# Designing a minibinder for a HicB family antitoxin

The target is a type II toxin-antitoxin system HicB family antitoxin from Micrococcaceae.

Target sequence: MRRYLELTVVANVQVVNEDGAWAVFMPGQPFAAEATELGEALADFVDALRDYAEDWEDHLHAAPNHRENWALVQLIDLCTDQQLAAWLTGSVA

Starting binder sequence: SPEFQKALAELETVAREIFGKMSKKELKKAQESLEAIVDRGEELGLLESSEFIALAYMFNRVINETYWAQ

Predicted starting complex, target first:
Amino acid sequence: MRRYLELTVVANVQVVNEDGAWAVFMPGQPFAAEATELGEALADFVDALRDYAEDWEDHLHAAPNHRENWALVQLIDLCTDQQLAAWLTGSVA
Amino acid sequence: SPEFQKALAELETVAREIFGKMSKKELKKAQESLEAIVDRGEELGLLESSEFIALAYMFNRVINETYWAQ
């Protein structure tokens, strides 16, 4: 299941550097991270995805603009932090 | 193929009727069965088949949309 979701969930991950700060985000999604080092920004982004998945399962799944994220949340729950970070780097647009 | 897409749409209609009558507990068991089918499909090389991917996506979507709507 994890590998299937890795292949089918479209994340369109953006990684940008502006003025010595790395930002990692998905356009149109309410989670992002920023740090002076890319590795730190990616680790913080994994933590933000974990927090989002918890909020989604708690209540956000009922909101129309969050409801479609069920597959992303399913993938987050099936990944280790290392697997999720690897998937994010493979999803950079 | 247009024939496959038509069959897929008809199957989705049936799947929504069947899963729509299930409790959260029954839907969780259906999800576990789907996960086993997808894992077996991966072992058989079926993740390269667009038809397998479409079928897995349809069932996964129906089960999850039904589960989280309750």
């Amino acid at each position: 299941m994890r590998r299937y979701l890795e292949l089918t969930v479209v994340a369109n991950v953006q990684v940008v550097n502006e003025d010595g700060a790395w930002a990692v985000f998905m356009p149109g999604q309410p989670f992002a991270a920023e740090a002076t080092e890319l590795g730190e920004a990616l680790a913080d982004f994994v933590d933000a995805l974990r927090d989002y998945a918890e909020d989604w399962e708690d209540h956000l799944h009922a909101a129309p603009n969050h409801r479609e994220n069920w597959a992303l949340v399913q993938l987050i729950d099936l990944c280790t932090d290392q697997q999720l970070a690897a998937w994010l780097t493979g999803s950079v647009a | 193929s247009p024939e496959f897409q038509k069959a897929l749409a008809e199957l989705e209609t049936v799947a929504r009727e069947i899963f729509g009558k299930m409790s959260k507990k029954e839907l969780k068991k259906a999800q576990e069965s789907l996960e086993a089918i997808v894992d077996r499909g991966e072992e058989l090389g079926l993740l390269e088949s667009s038809e397998f991917i479409a079928l897995a996506y349809m069932f996964n979507r129906v089960i999850n949309e039904t589960y989280w709507a309750q």

All structures and binding outcomes described here are computed rather than measured.

## L44A and A56V

With L44A and A56V in place, the binder is predicted to outperform the starting sequence. Binder position 56, in helix 3, lies against target Y4 before and after, and valine may cover that ring more fully. Position 44 makes no lasting contact, although nearby binder E42 gains a salt bridge with target R3. Neither substitution can be credited alone, and both enter the parent sequence.

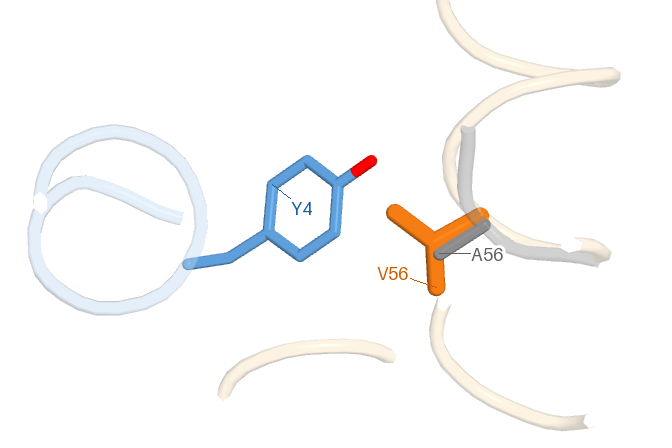
A56V beside target Y4, with the old side chain gray, the new one orange and target residues blue. The close-ups each come from a single predicted structure, whose polar contacts are dashed; a bond that most other predictions lack is treated as absent in the text.

## E35R, L47E, V56A and R61I

This mutant's predicted affinity decreases sharply, and no reliable complex emerges. The original side chains touch target M1, R3, Y4, L7 and W70. Putting a charge at loop position 47 and shrinking position 56 may both weaken the nonpolar surface around target Y4. The parent sequence is kept.

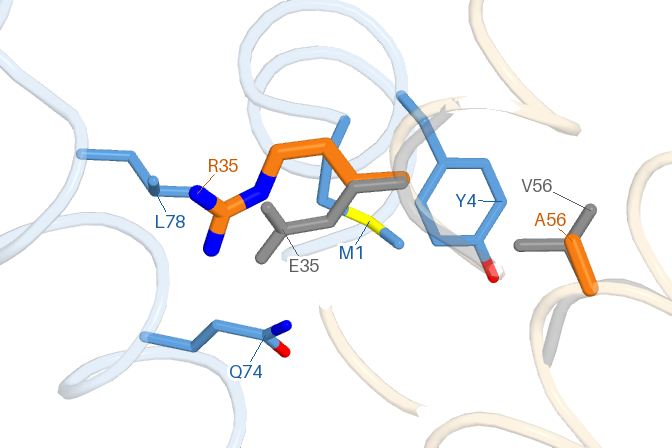
E35R and V56A overlaid on the parent pose, with target M1, Y4, Q74 and L78.

## V38W and Y57L

Together, V38W and Y57L greatly lower predicted affinity and are discarded. Binder W38 still meets target M1 and Y4, but L57 only grazes Y4, losing the tyrosine's backbone hydrogen bond. Binder L34, E35 and D39 all release target M1, suggesting that the bulky indole displaces it. New contacts from binder N60 and E65 do not compensate.

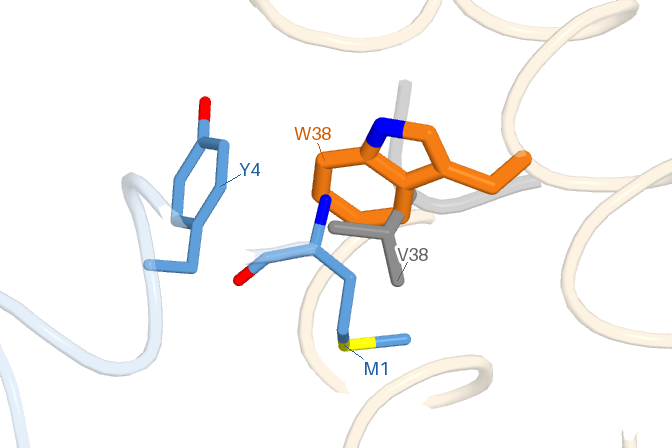
V38W with target M1 and Y4.

## I53N and W68F

With I53N and W68F, the modelled binder holds the target far less firmly, and its placement is uncertain. Asparagine puts a polar group where isoleucine covers target Y4 and T8. Phenylalanine offers a smaller ring where tryptophan spans target W56, E57 and H61. Either loss could matter, and neither substitution is kept.

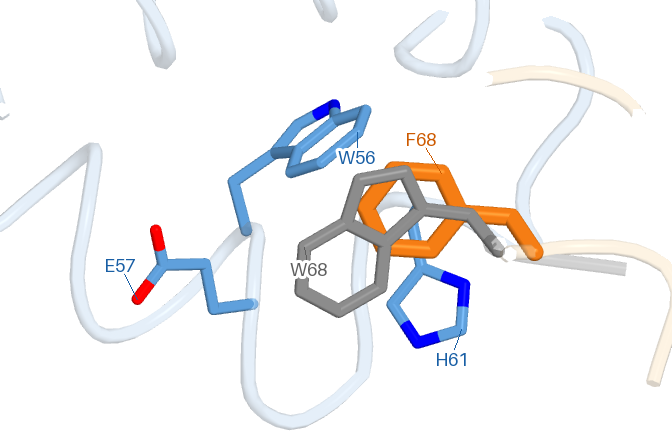
W68F overlaid on the parent pose, with target W56, E57 and H61.

## L34F, V38N, E42A and N64D

Set against the parent sequence, this mutant's predicted binding is far inferior, with no dependable structure. The helix 2 substitutions alter the packing around target M1 and Y4 and remove the salt bridge partner of target R3. N64D places a charge beside target W70, where it may be poorly solvated. The set is dropped.

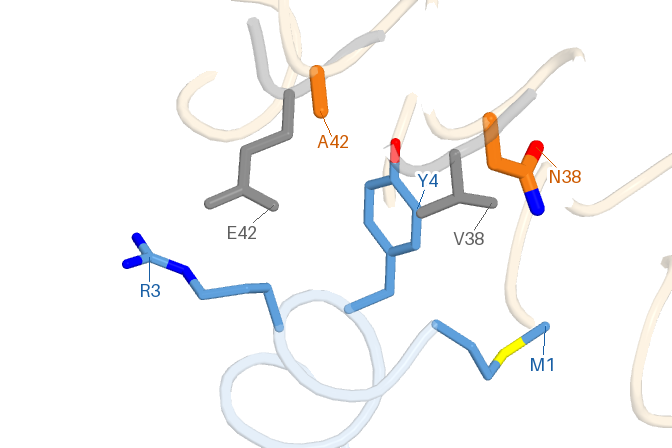
V38N and E42A with target M1, R3 and Y4.

## I53S, Y57F, R61Y and W68H

This mutant's computed binding is judged much worse, so the parent sequence stands. Binder S53 trades packing on target Y4 and T8 for a backbone hydrogen bond with Y4. Binder F57 loses its own bond to Y4 and, like Y61, rests on target W70. Binder H68 keeps the tryptophan's neighbours but bonds to target E57 instead of H61, and the salt bridge to target R3 disappears. The new hydrogen bonds apparently cannot replace what is lost.

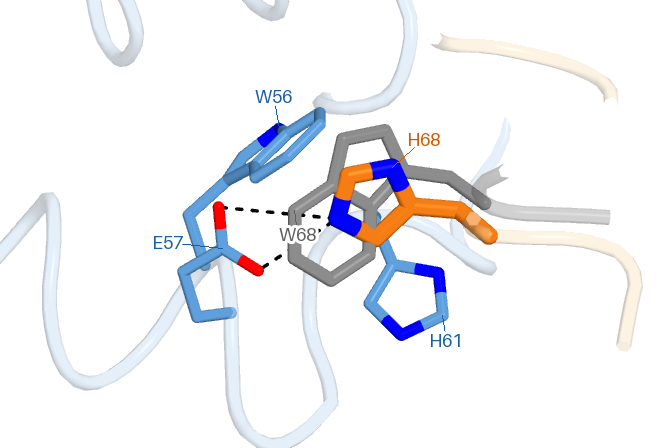
W68H with target W56, E57 and H61.

## E35K, V38L, L47I and R61Y

With these substitutions, the binder is predicted to underperform the parent sequence badly, and they are rejected. No trustworthy complex is available to explain why. V38L and L47I preserve hydrophobicity near target Y4 but change branching, so shape may matter. The charge reversal beside target M1 and the new ring beside target W70 are also possible causes.

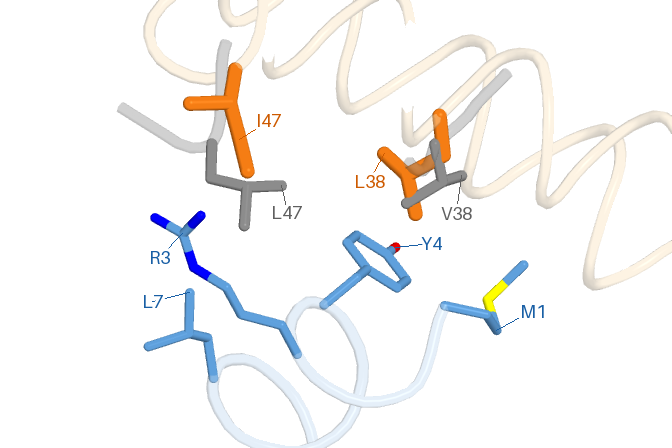
V38L and L47I with target M1, R3, Y4 and L7.

## N60F and W68Q

The mutant's expected affinity falls steeply, leaving its binding mode unresolved. Phenylalanine cannot reproduce the hydrogen bond from binder N60 to target Q74, and glutamine lacks the broad ring that binder W68 lays against target W56 and H61. Neither is retained.

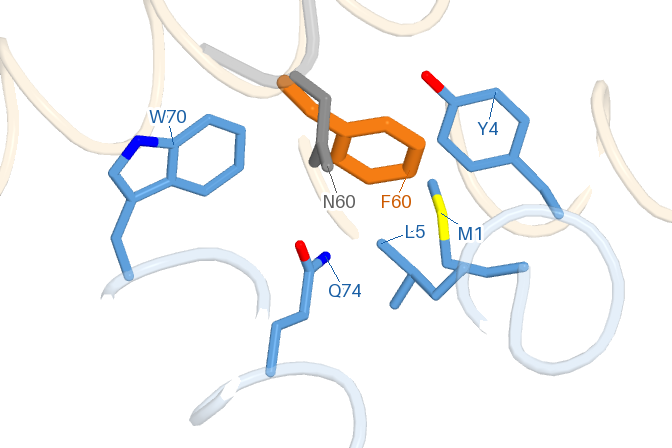
N60F overlaid on the parent pose, with target M1, Y4, L5, W70 and Q74.

## E10A, F19E, A54S and F59Y

These substitutions raise predicted affinity, and all join the parent sequence. None of the positions touches the target consistently, before or after. Binder I53 gains a backbone hydrogen bond with target Y4, while binder E42 loses its salt bridge with target R3. A subtle adjustment of the binder's fold is plausible, but the contacts do not identify the substitution responsible.

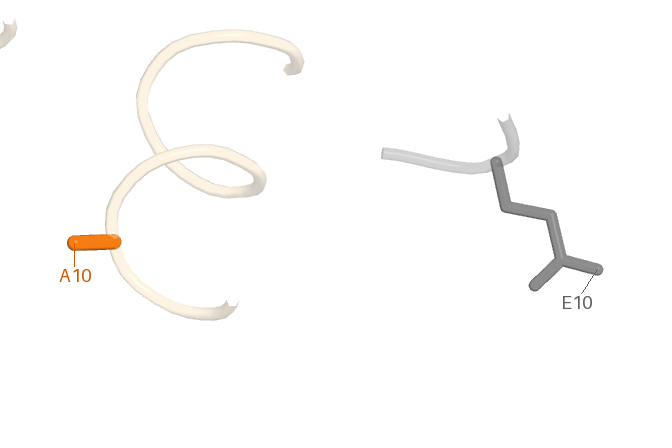
E10A, with the previous binder overlaid on the new pose and no target residue close enough to draw.

## Q31F and V56L

With Q31F and V56L, the binder is expected to hold the target much less firmly, so both are discarded. Binder F31 packs against target M1 and Q74, which glutamine merely brushes, and L56 still meets target Y4. However, binder I53 loses its backbone hydrogen bond with Y4. The added bulk may shift the helices out of their preferred fit.

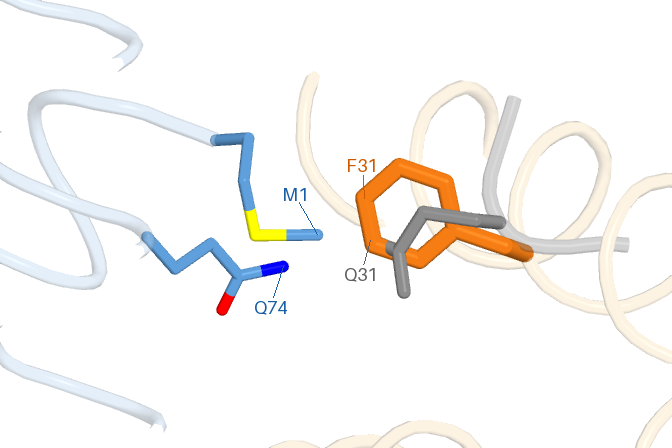
Q31F with target M1 and Q74.

## Y57V, N60V, R61V and N64Y

Compared with the parent sequence, this mutant's modelled binding is greatly inferior, and no convincing complex forms. The original residues line the face of helix 3 that meets target W70, with hydrogen bonds to target Y4 and Q74. Valines have short, nonpolar side chains and favor helices poorly, so both fit and fold may suffer. The set is rejected.

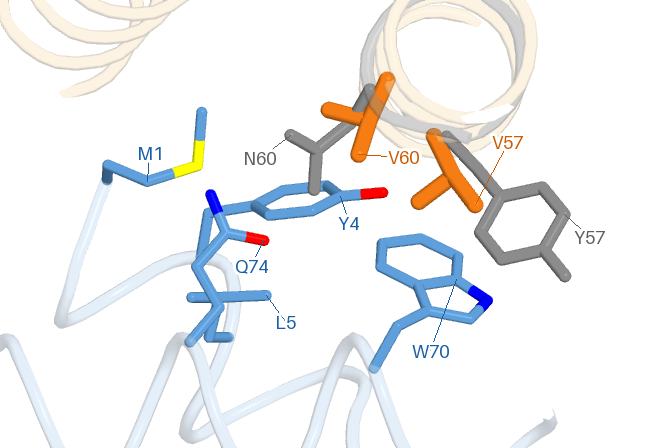
N60V and Y57V overlaid on the parent pose, with target M1, Y4, L5, W70 and Q74.

## P2K and S49N

Predicted binding for this mutant is judged about equivalent. Binder position 2 in helix 1 and position 49 in a loop make no persistent target contact with either side chain, which probably explains their tolerance. The parent sequence stays unchanged.

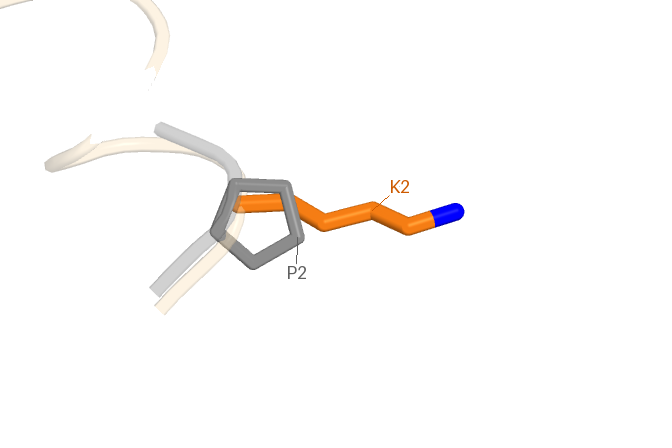
P2K, with no target residue close enough to draw.

## P2K and E3A

With P2K and E3A in place, the binder roughly matches the parent sequence in predicted binding, and neither is adopted. Both positions remain away from the interface. The salt bridge between binder E42 and target R3 returns without evident benefit, suggesting that it contributes little.

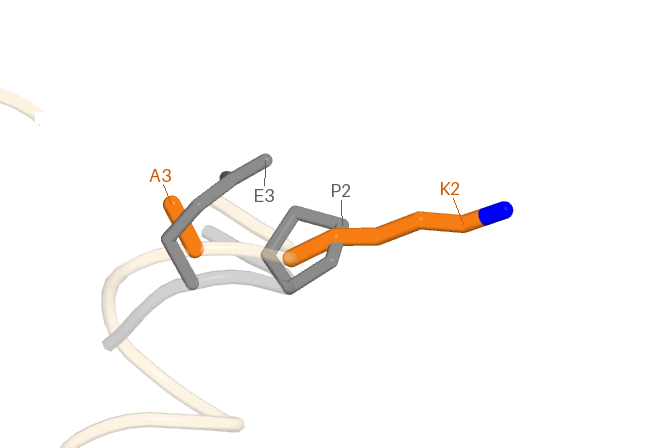
P2K and E3A, with no target residue close enough to draw.

## L47R and N60W

The mutant's computed affinity decreases greatly, and its position on the target is unclear. Arginine brings positive charge to a leucine site bordered by target R3, Y4 and L7, inviting repulsion from R3. Tryptophan replaces the compact amide that bonds to target Q74. Both substitutions are dropped.

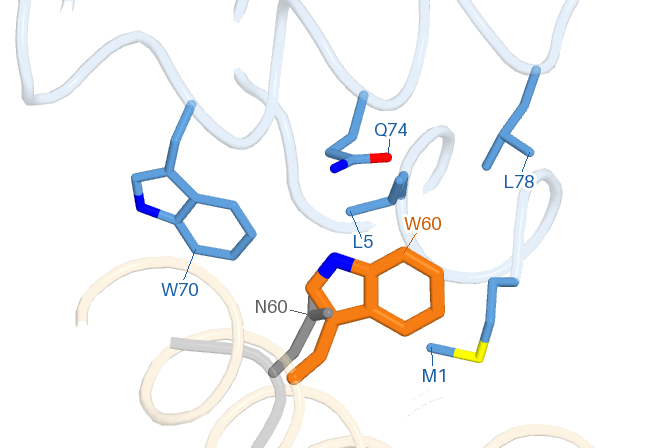
N60W with target M1, L5, W70, Q74 and L78.

## E35F, L47M, N60W and N64Q

This combination lowers predicted affinity severely and is not kept. Binder W60 spreads across target M1, Y4, L5, W70 and Q74 but lacks the hydrogen bond to Q74. Binder F35 touches target M1 and Q74, and Q64 stays on target W70. Meanwhile, binder M47 loses target R3 and L7, binder L34 loses target M1, and binder W68 loses its bond to target H61. Broader contact in one place seems to disturb the fit elsewhere.

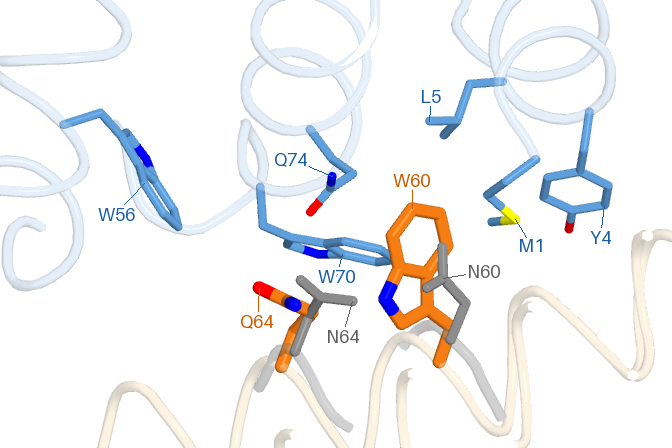
N60W and N64Q with target M1, Y4, L5, W56, W70 and Q74.

## Y57K and E65W

With Y57K and E65W, the predicted hold on the target is far weaker, and the complex is poorly defined. A flexible, charged lysine probably substitutes badly for the ring between target Y4 and W70. Tryptophan also adds bulk where binder E65 only skims target W70. The parent sequence is retained.

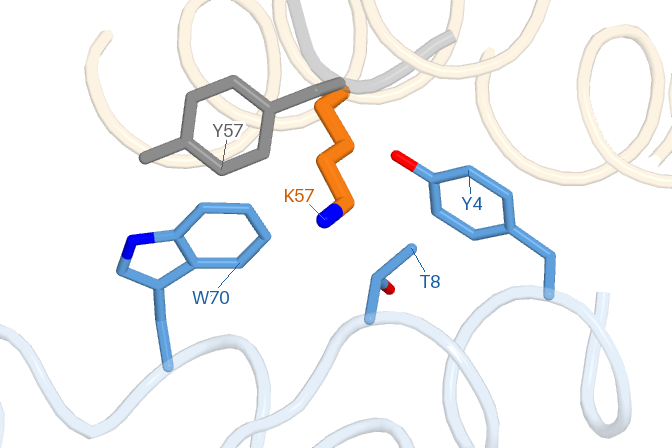
Y57K overlaid on the parent pose, with target Y4, T8 and W70.

## E19F and V56A

Against the parent sequence, this mutant's predicted binding is far inferior, with no credible placement, and it is discarded. Alanine offers target Y4 less surface than valine, while binder loop position 19 has no regular target contact in the parent. Both substitutions restore residues of the starting binder, which does form a modelled complex, so their effect probably depends on the surrounding sequence.

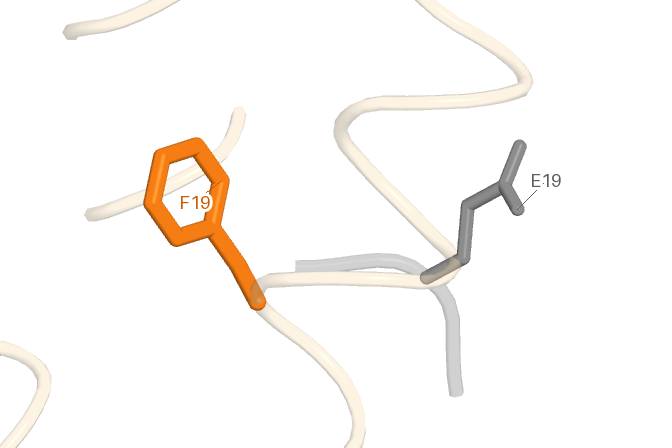
E19F overlaid on the parent pose, with no target residue close enough to draw.

## A10E and W68Y

This mutant's computed binding is judged worse, and the parent sequence is kept. Binder Y68 still packs against target W56 and H61 but loses the contact with target E57 and the backbone hydrogen bond with H61. That suggests tryptophan fits better, although an indirect effect from binder position 10, away from the interface, cannot be excluded.

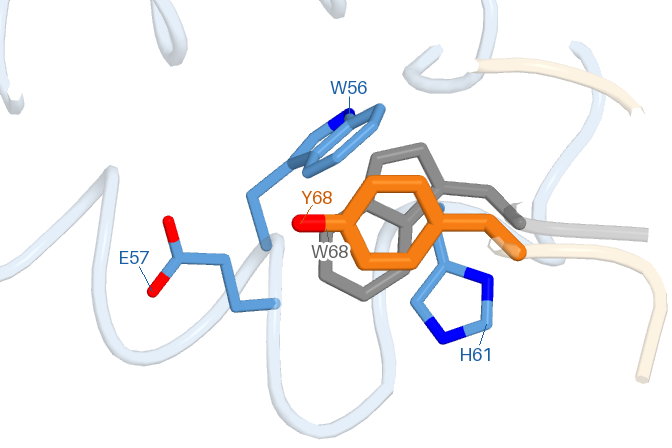
W68Y with target W56, E57 and H61.

## The resulting design

The best design carries E10A, F19E, L44A, A54S, A56V and F59Y. Its modelled interface is well defined, and it is predicted to bind far better than the starting binder.

Final binder sequence: SPEFQKALAALETVAREIEGKMSKKELKKAQESLEAIVDRGEEAGLLESSEFISLVYMYNRVINETYWAQ

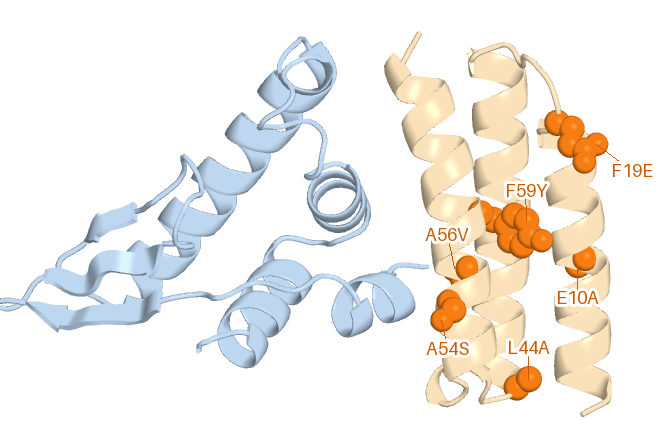
The final complex, with the target pale blue, the binder pale orange and side chains that differ from the start as orange spheres.

## What this target wants from a binder

The predictions favor a close-fitting aliphatic surface around target M1, Y4, L7 and T8, supplied by binder L34, V38, L47, I53 and V56. Binder E35, D39 and E42 border it, with D39 hydrogen bonding to the backbone of target M1. A salt bridge to target R3 appears optional.

Along helix 3, they favor tyrosine at 57 between target Y4 and W70, a small amide at 60 bonding to target Q74, and R61 and N64 against target W70. At 68 they favor tryptophan, spanning target W56, E57 and H61.

The changes to avoid are charge at 47, small polar residues at 38 or 53, extra bulk at 38 or 60, and replacement of the rings at 57 or 68. These preferences are inferred from combined substitutions, so each remains tentative. Overall, the predictions favor preserving these contacts while making modest changes to packing and to positions outside the interface.